Interviewer: How does a nanobody grip a site made largely of loops, where nonpolar side chains lie among charges and exposed backbone? The target is a cupin type-2 domain-containing protein.

Its sequence: MSSFSTTRLPVARDAVAPDGSDVRILLQLGRGGLAHFELPPGETSIAVAHKTVEEIWFFLGGRGEMWRELNGHEEVVAVDAGTCVTIPVGTRFQFRASGAEPLAAIGVTMPPWPGEGEAHVVEGRWAPTRWPVSAPRPVGAASGAPGGRRGAPAG

The starting nanobody: QVQLQESGGGLVQPGGSLRLSCSASGSIASINVVGWYRQALGKQRELVANITRRGSTHYIDSVKGRFTISRDNAKNMVYLQMNSLKPEDTAVYFCNAFRYSDGDDNDIPEYWGQGTQVTVSS

The predicted pose of the binder on its target:
Amino acid sequence: MSSFSTTRLPVARDAVAPDGSDVRILLQLGRGGLAHFELPPGETSIAVAHKTVEEIWFFLGGRGEMWRELNGHEEVVAVDAGTCVTIPVGTRFQFRASGAEPLAAIGVTMPPWPGEGEAHVVEGRWAPTRWPVSAPRPVGAASGAPGGRRGAPAG
Amino acid sequence: QVQLQESGGGLVQPGGSLRLSCSASGSIASINVVGWYRQALGKQRELVANITRRGSTHYIDSVKGRFTISRDNAKNMVYLQMNSLKPEDTAVYFCNAFRYSDGDDNDIPEYWGQGTQVTVSS
């Protein structure tokens, strides 16, 4: 740790997270990282679970719901600006936007996101509309966007 | 590996109905999400409807109340019942399936059919 870091929330996303949400990677320290997650209006993430990382989210705007399941206990909560949630290691979670505005949150990852292989897709509560990699186009269509990204939290 | 084949497309008048079928060469009981996408001429492919293994469904707003997706795991079939068809529903319709497991594999194998044309015109 040699210096301070300061940034602003970027206008454009950095990547598509493993849960299909738009992710902006903000800052990192030795014990934790910070990212911004966003779903367009009406969209539903695919459900994921993390192998080693736990998270705390603070919702910034929009309206929606978050489903969480761990060890047979599950919960659906309404989320909007000011809502805070925990996502312990191994929790299956999924979120969806229900309002006319994007559903957005800041998430702290603990430890910092280790990269590829950390998140895996699981069976969720709702039919998803967002995926970690764009679906292949039909025969004759141009190739879709590449999926590969390092350091992006699952959402 | 799953291979998907659509059928049931055709020419229909506005207000009419069609039922699209998608047969799978393998078991769909383990397929997490099956669905239908459509692509109109000169447009990007869009989701129409999907259904999870647990029966949770999603429909885009423009088809809600008119289209119904269902899956029959015993017959390895996925259906899209399309009622009250409109000219704007004209497109090639594709059956789609996503398979994933709780394993360490981050790949999400997906399968697509070849498509079936639906044309709503007098």
């Amino acid at each position: 740790m040699s210096s301070f870091s300061t940034t602003r929330l970027p206008v454009a996303r950095d990547a598509v997270a493993p849960d299909g949400s738009d992710v902006r990677i903000l800052l990192q320290l030795g014990r934790g990282g910070l990212a911004h997650f966003e779903l367009p209006p009406g969209e539903t993430s695919i459900a994921v679970a993390h192998k080693t990382v736990e998270e705390i989210w603070f919702f910034l705007g929009g309206r929606g719901e978050m489903w969480r399941e761990l060890n047979g206990h599950e919960e659906v909560v309404a989320v909007d600006a000011g809502t805070c949630v925990t996502i312990p290691v191994g929790t299956r979670f999924q979120f969806r936007a229900s309002g006319a505005e994007p559903l957005a949150a800041i998430g702290v990852t603990m430890p910092p996101w280790p990269g590829e292989g950390e998140a895996h897709v699981v069976e969720g509560r709702w039919a998803p509309t967002r995926w970690p990699v764009s679906a292949p186009r039909p025969v004759g269509a141009a190739s879709g966007a590449p999926g590969g990204r390092r350091g992006a939290p699952a959402g | 590996q799953v291979q998907l084949q659509e059928s049931g497309g055709g020419l229909v008048q506005p207000g009419g109905s069609l039922r699209l079928s998608c047969s799978a060469s393998g078991s769909i009981a383990s397929i997490n999400v099956v669905g239908w996408y459509r692509q109109a001429l000169g447009k990007q492919r869009e989701l129409v409807a999907n259904i999870t293994r647990r029966g949770s469904t999603h429909y885009i707003d423009s088809v809600k109340g008119r289209f119904t997706i269902s899956r029959d795991n015993a017959k390895n079939m996925v259906y899209l019942q399309m009622n009250s068809l409109k000219p704007e529903d004209t497109a090639v319709y594709f059956c789609n399936a996503f398979r994933y497991s709780d394993g360490d594999d981050n790949d999400i194998p997906e399968y697509w059919g070849q498509g079936t044309q639906v044309t709503v015109s007098s």

Designer: The binder has to cover nonpolar surface while finding partners for the polar groups it buries. Structures and outcomes here are computed predictions, not assay measurements. Numbering is sequential along each chain, not an antibody scheme, and residues are the binder's unless marked as the target's.

Interviewer: In CDR3, Tyr100 lies against target Ile46, Val121 and Val122, while Asp104 forms a salt bridge with target Lys51. What does Y100L/D104G do?

Designer: It ranks far worse, and no reliable binding mode emerges. Losing the ring, losing the charge or loosening the loop could each be responsible.

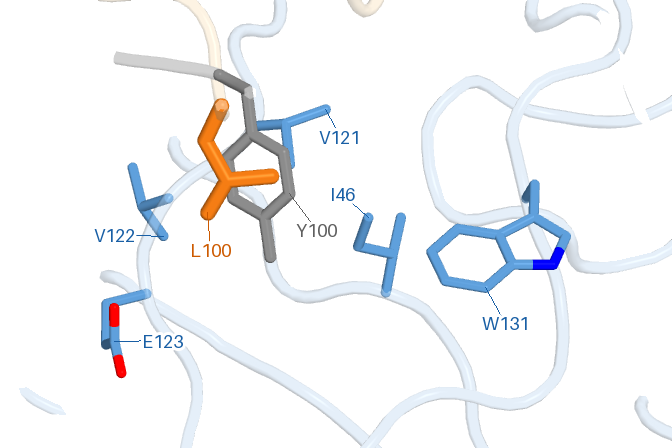
Y100L, old side chain gray and new orange, with target Ile46, Val121 and Val122 in blue. In every panel, a dashed line is a polar contact in that particular model; the text follows the consensus of the predictions, so the two can differ.

Interviewer: Arg53 in CDR2 pairs with target Glu123. What about R53M/Y100M, which also replaces the tyrosine?

Designer: A large predicted loss, with the binder's placement uncertain. A salt bridge and a ring vanish together, so their effects cannot be separated.

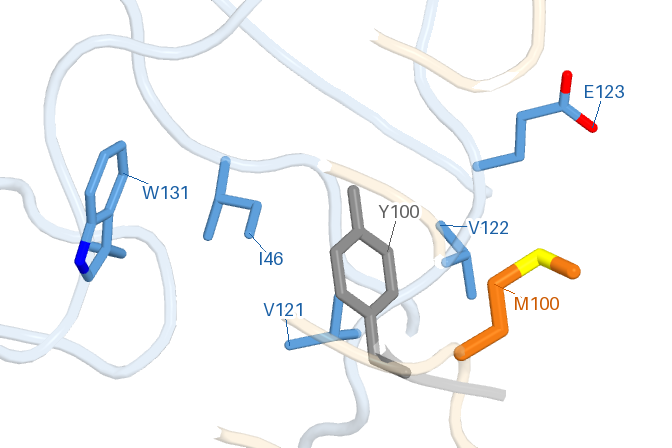
Y100M beside target Ile46, Val121 and Val122.

Interviewer: And Y100F/D104E, changing that tyrosine and the partner of target Lys51?

Designer: It ranks better and becomes the working design. Phe100 keeps the tyrosine's contacts and adds target Glu123 and Trp131, while Glu104 only grazes the lysine. A ring without a hydroxyl may suit this nonpolar patch, though either substitution could contribute.

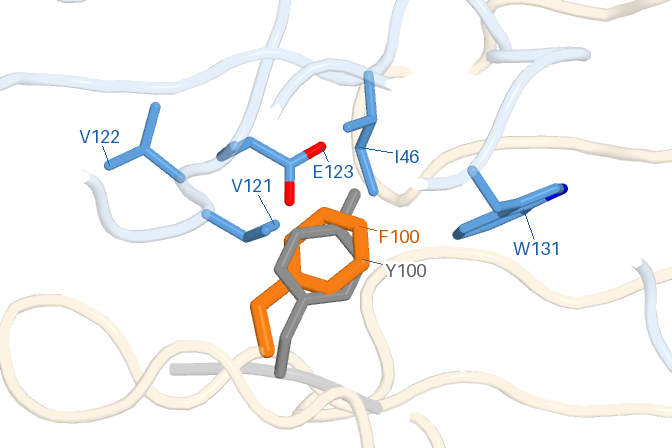
Y100F with target Ile46, Val121, Val122, Glu123 and Trp131.

Interviewer: R53M/F100N replaces that phenyl ring and the arginine paired with target Glu123. How does it compare?

Designer: It underperforms in silico. Met53 touches the glutamate without balancing its charge, and Asn100 retains only target Val122. The binder shifts and trades other contacts, apparently without making up the difference.

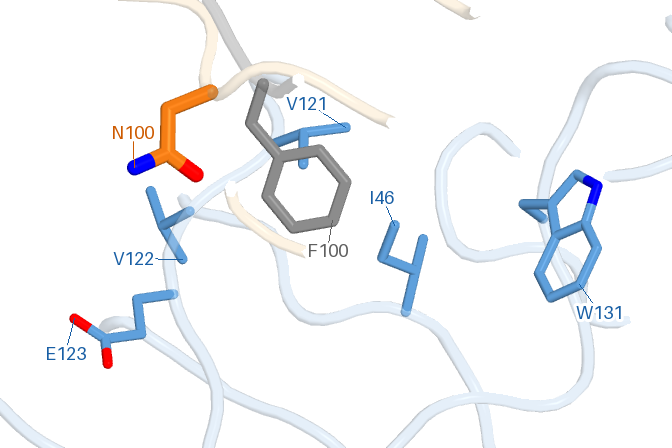
F100N near target Ile46, Val121 and Val122.

Interviewer: Val33 in CDR1 rests on target Pro128 and Trp131. What happens with V33N?

Designer: This single substitution is predicted to be severely damaging. No dependable complex is modelled, plausibly because an amide gives up water without finding good hydrogen bonds against those rings.

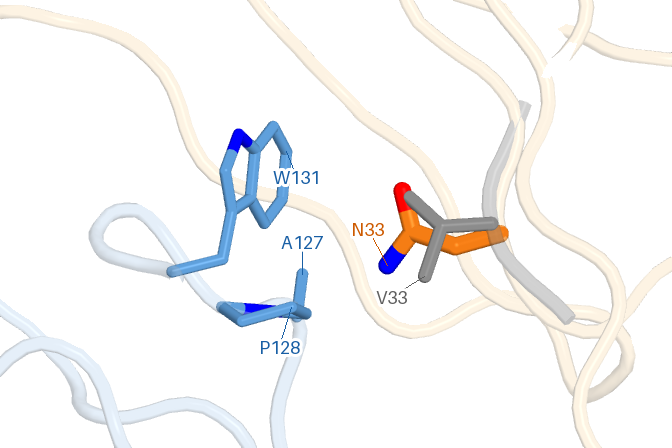
V33N beside target Ala127, Pro128 and Trp131.

Interviewer: Pro109 in CDR3 has no consistent target contact. What of P109Y?

Designer: A predicted gain, and it carries forward. Tyr109 has no consistent contact either, but the binder moves: Glu104 gains a backbone hydrogen bond to target Lys51, and Phe100 leaves target Glu123. Removing proline's constraint may let the loop settle differently.

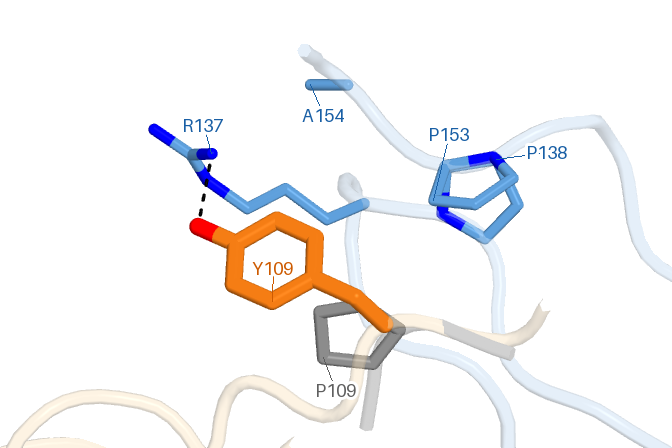
P109Y with target Arg137, Pro138, Pro153 and Ala154.

Interviewer: Asn32 hydrogen-bonds to target Glu123, and Asp105 brushes target Ala119 and His120. How does N32D/D105S fare?

Designer: It ranks worse. In a shifted complex, Asp32 loses its contact, Ser105 stays peripheral and Arg54 meets the glutamate. Repulsion between Asp32 and that glutamate is a plausible cause.

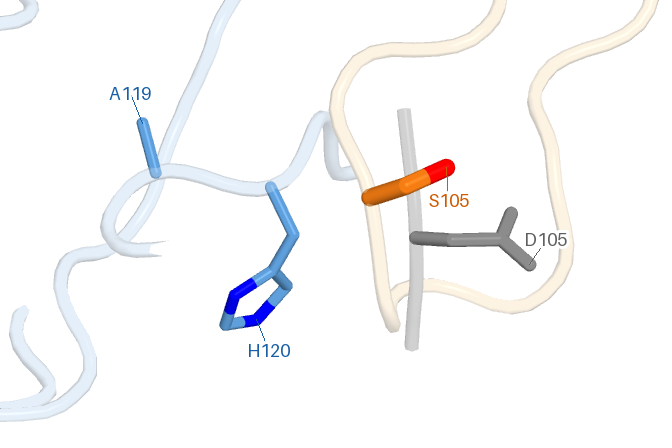
D105S near target Ala119 and His120.

Interviewer: Ile28 makes no lasting contact, while Phe98 leans on target Trp131. What about I28L/F98M?

Designer: This candidate outperforms the working design in silico and replaces it. Leu28 stays off the target, and Met98 keeps the tryptophan contact. As the binder adjusts, Phe100 regains target Glu123 and Ile108 leaves target Pro132. Flexible methionine might fit better, but Leu28 could also act indirectly.

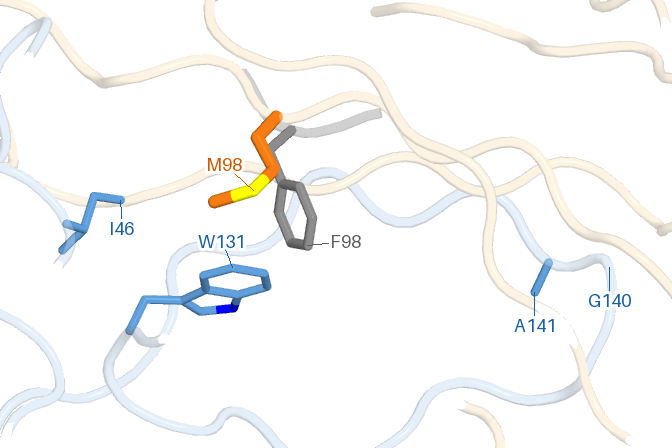
F98M beside target Ile46 and Trp131.

Interviewer: Asp102 starts out paired with target Arg92 but now has no regular partner. And D102E?

Designer: It is predicted to be tolerated, with no real change, so Asp102 stays. Glu102 merely skims target Val121, suggesting that the extra length offers little.

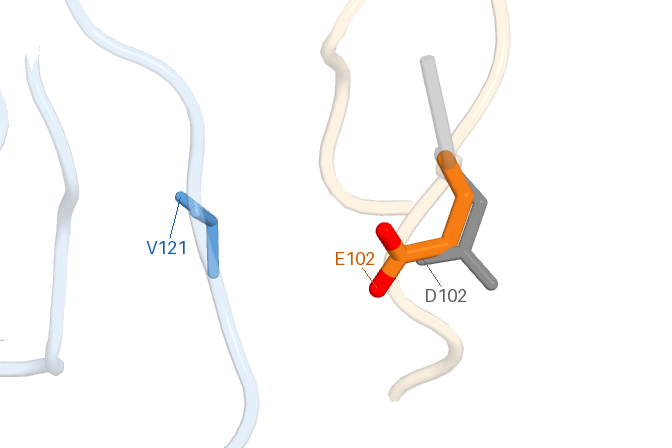
D102E near target Val121.

Interviewer: Phe100 now covers target Ile46, Val121, Val122 and Glu123, while Asp107 lacks a stable contact. What does F100L/D107L give?

Designer: A predicted loss. Leu100 holds only target Val121, which Leu107 scarcely reaches. Asn106 and Glu110 gain contacts, but these seem not to replace the ring's coverage.

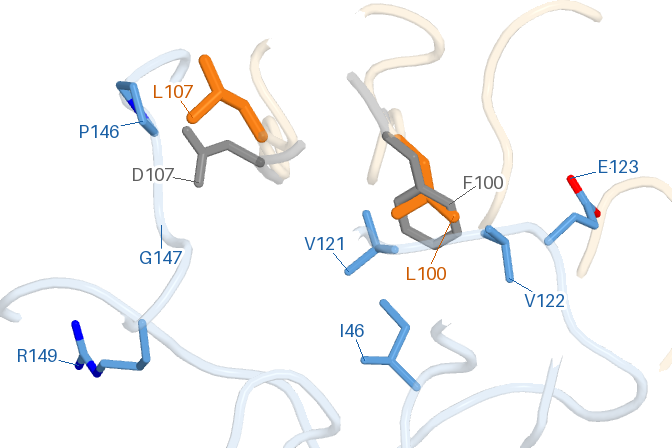
F100L/D107L with target Ile46, Val121, Val122 and Glu123.

Interviewer: And F100H/D107L, at the same positions?

Designer: That also ranks worse. His100 reaches only target Val121 and Val122, Leu107 finds no partner, and Ser56 switches its hydrogen bond from the backbone of target Ala127 to that of target Arg125. A smaller, polar ring may fit poorly, though both candidates share D107L.

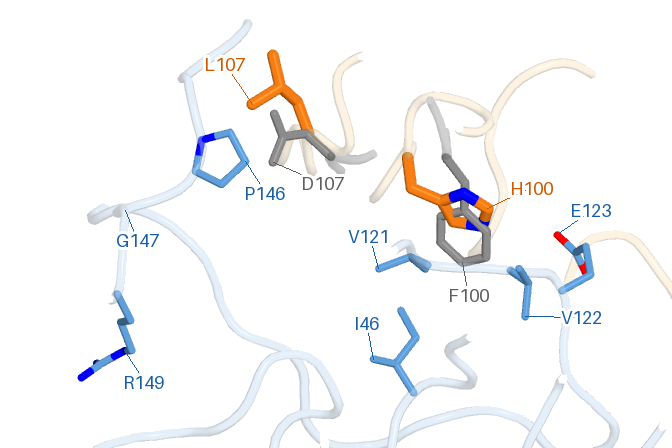
F100H/D107L with target Ile46, Val121, Val122 and Glu123.

Interviewer: Asn106 sits against target His120, and Ile108 against target Ile46, Val121 and Trp131. How about N106S/I108P?

Designer: It underperforms badly in silico. The binder moves, Ser106 disengages and Pro108 only brushes target Val121. Both side chains probably offer too little reach, and proline may also distort the loop.

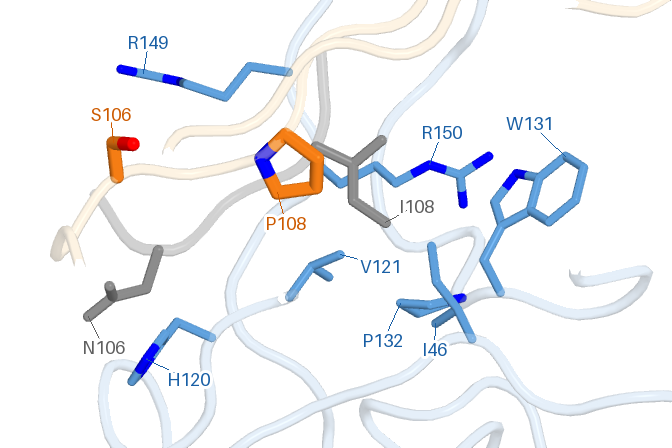
N106S/I108P with target Ile46, His120, Val121 and Trp131.

Interviewer: Val33 touches target Pro128, and Tyr109 has no persistent partner. What follows from V33I/Y109M?

Designer: The ranking is essentially level, so neither is kept. Despite a shift, Ile33 preserves the proline contact, and Met109 grazes target Ser143. Position 33 seems to accept another branched, nonpolar residue.

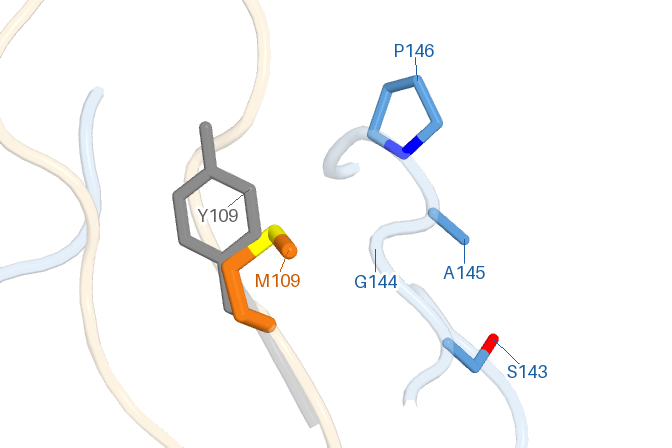
Y109M near target Ser143, Gly144, Ala145 and Pro146.

Interviewer: In CDR2, Arg53 pairs with target Glu123 and His58 lies on target Thr129. What does R53N/H58Q do?

Designer: It ranks far worse, leaving no trustworthy binding arrangement. Short, neutral asparagine cannot reproduce the salt bridge, which may explain part of the loss.

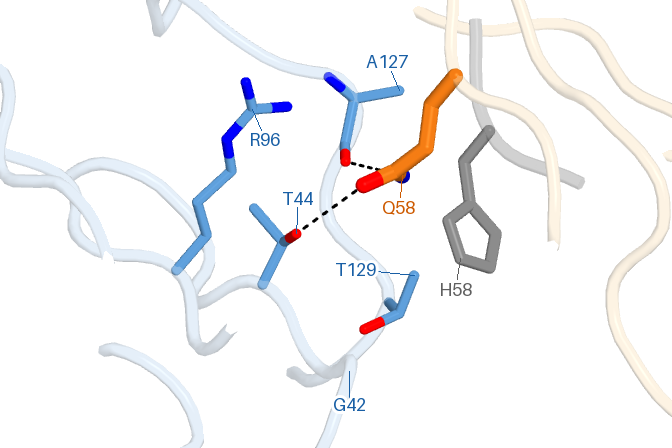
H58Q with target Gly42, Ala127 and Thr129.

Interviewer: F100V/Y109V changes the ring on the nonpolar patch and the tyrosine without a partner. Where does it land?

Designer: Far below the working design in the predictions. The binder repositions, Val100 keeps only target Val121 and Val122, and Val109 remains unengaged. Valine is probably too short to span the patch.

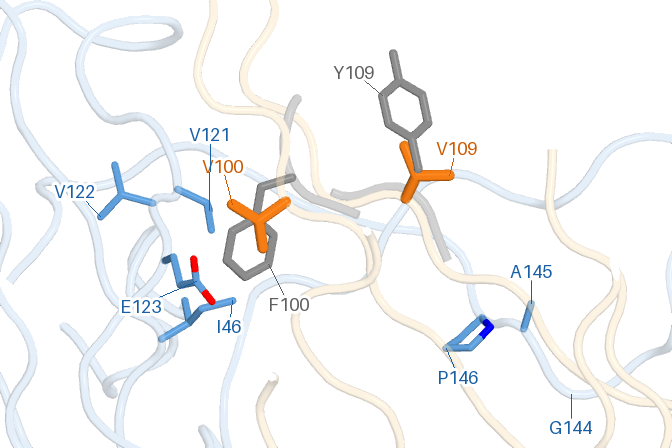
F100V/Y109V with target Ile46, Val121, Val122 and Glu123.

Interviewer: What about R53Q/H58S, at the residues facing target Glu123 and Thr129?

Designer: It is predicted to be damaging. Gln53 hardly reaches the glutamate, while Ser58 hydrogen-bonds to the backbone of target Ala127. That bond apparently cannot offset the lost charge pair and histidine packing.

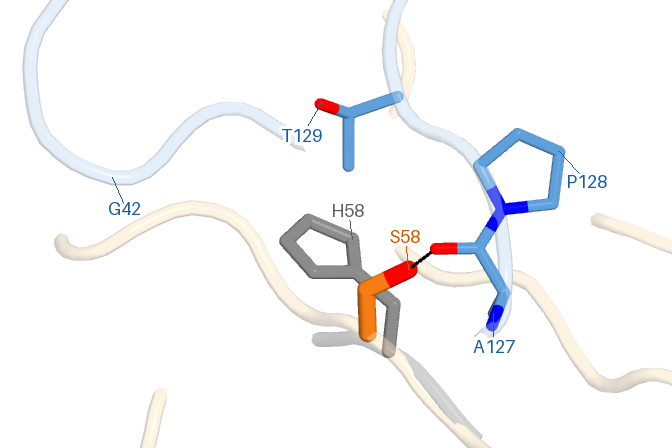
H58S beside target Ala127, Pro128 and Thr129.

Interviewer: Met98 rests on target Trp131, and Asp107 still lacks a partner. And M98G/D107G?

Designer: The predicted loss is large. Gly98 and Gly107 only skim target Trp131 and Val121, respectively, although Val33, Tyr37 and Asn106 gain contacts as the binder shifts. The glycines likely sacrifice packing and make CDR3 costlier to order.

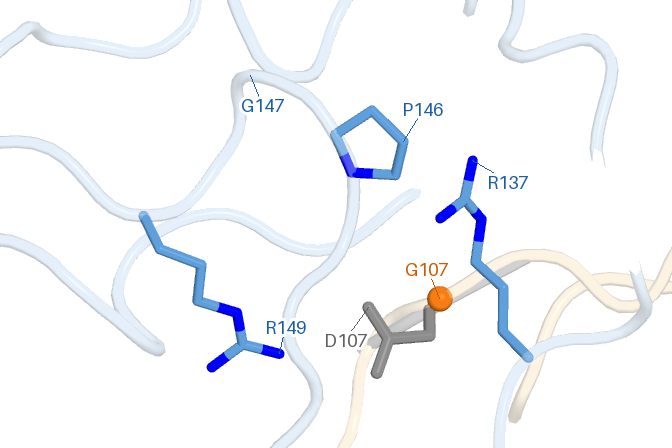
D107G with target Arg137, Pro146, Gly147 and Arg149.

Interviewer: Asn32 hydrogen-bonds to target Glu123. How does N32R compare?

Designer: It ranks far worse. Arg32 lies against the glutamate without forming a salt bridge, and the binder moves, pairing Asp102 with target Arg92. Hydrogen-bond geometry seems to matter more here than opposite charge.

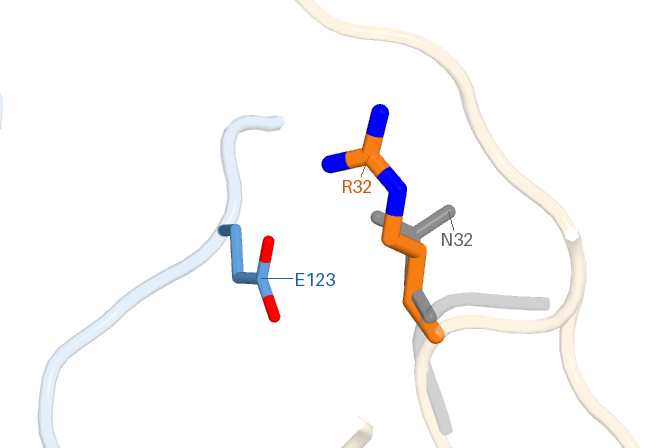
N32R beside target Glu123.

Interviewer: Which design ranks best overall?

Designer: The one carrying I28L/F98M/Y100F/D104E/P109Y. It ranks far better than the start, with a confidently predicted interface.

Its sequence: QVQLQESGGGLVQPGGSLRLSCSASGSLASINVVGWYRQALGKQRELVANITRRGSTHYIDSVKGRFTISRDNAKNMVYLQMNSLKPEDTAVYFCNAMRFSDGEDNDIYEYWGQGTQVTVSS

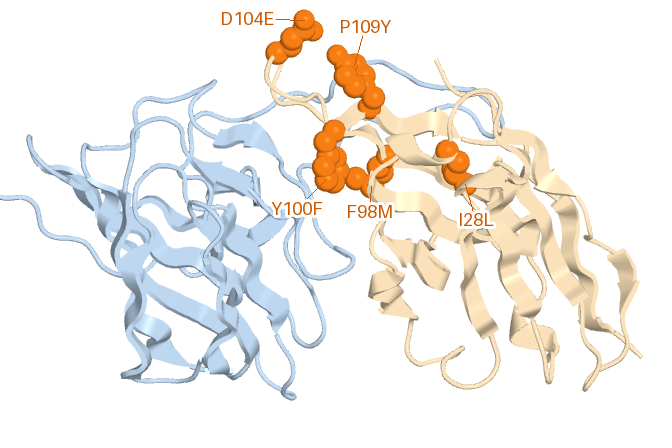
The final complex, target pale blue and binder pale orange, with side chains that differ from the start as orange spheres.

Interviewer: So what does this target want from a binder?

Designer: The predictions favor broad nonpolar coverage of target Ile46, Val121, Val122 and Trp131, shared among a phenyl ring at 100, isoleucine at 108 and a substantial hydrophobic side chain such as methionine at 98. Tyr37 also meets that tryptophan, Asn106 covers target His120, and valine or isoleucine at 33 suits target Pro128.

At target Glu123, they favor a short, neutral hydrogen-bond donor at 32 and positively charged arginine at 53. Asn50 and Ser56 bond to the target's backbone, while Leu47 and His58 cover target Thr129.

They disfavor asparagine at 33, arginine at 32 and the original proline at 109. Less certainly, because the evidence comes from paired substitutions, they argue against an acid at 32, a neutral residue at 53, smaller side chains at 100, glycine at 98 and proline at 108.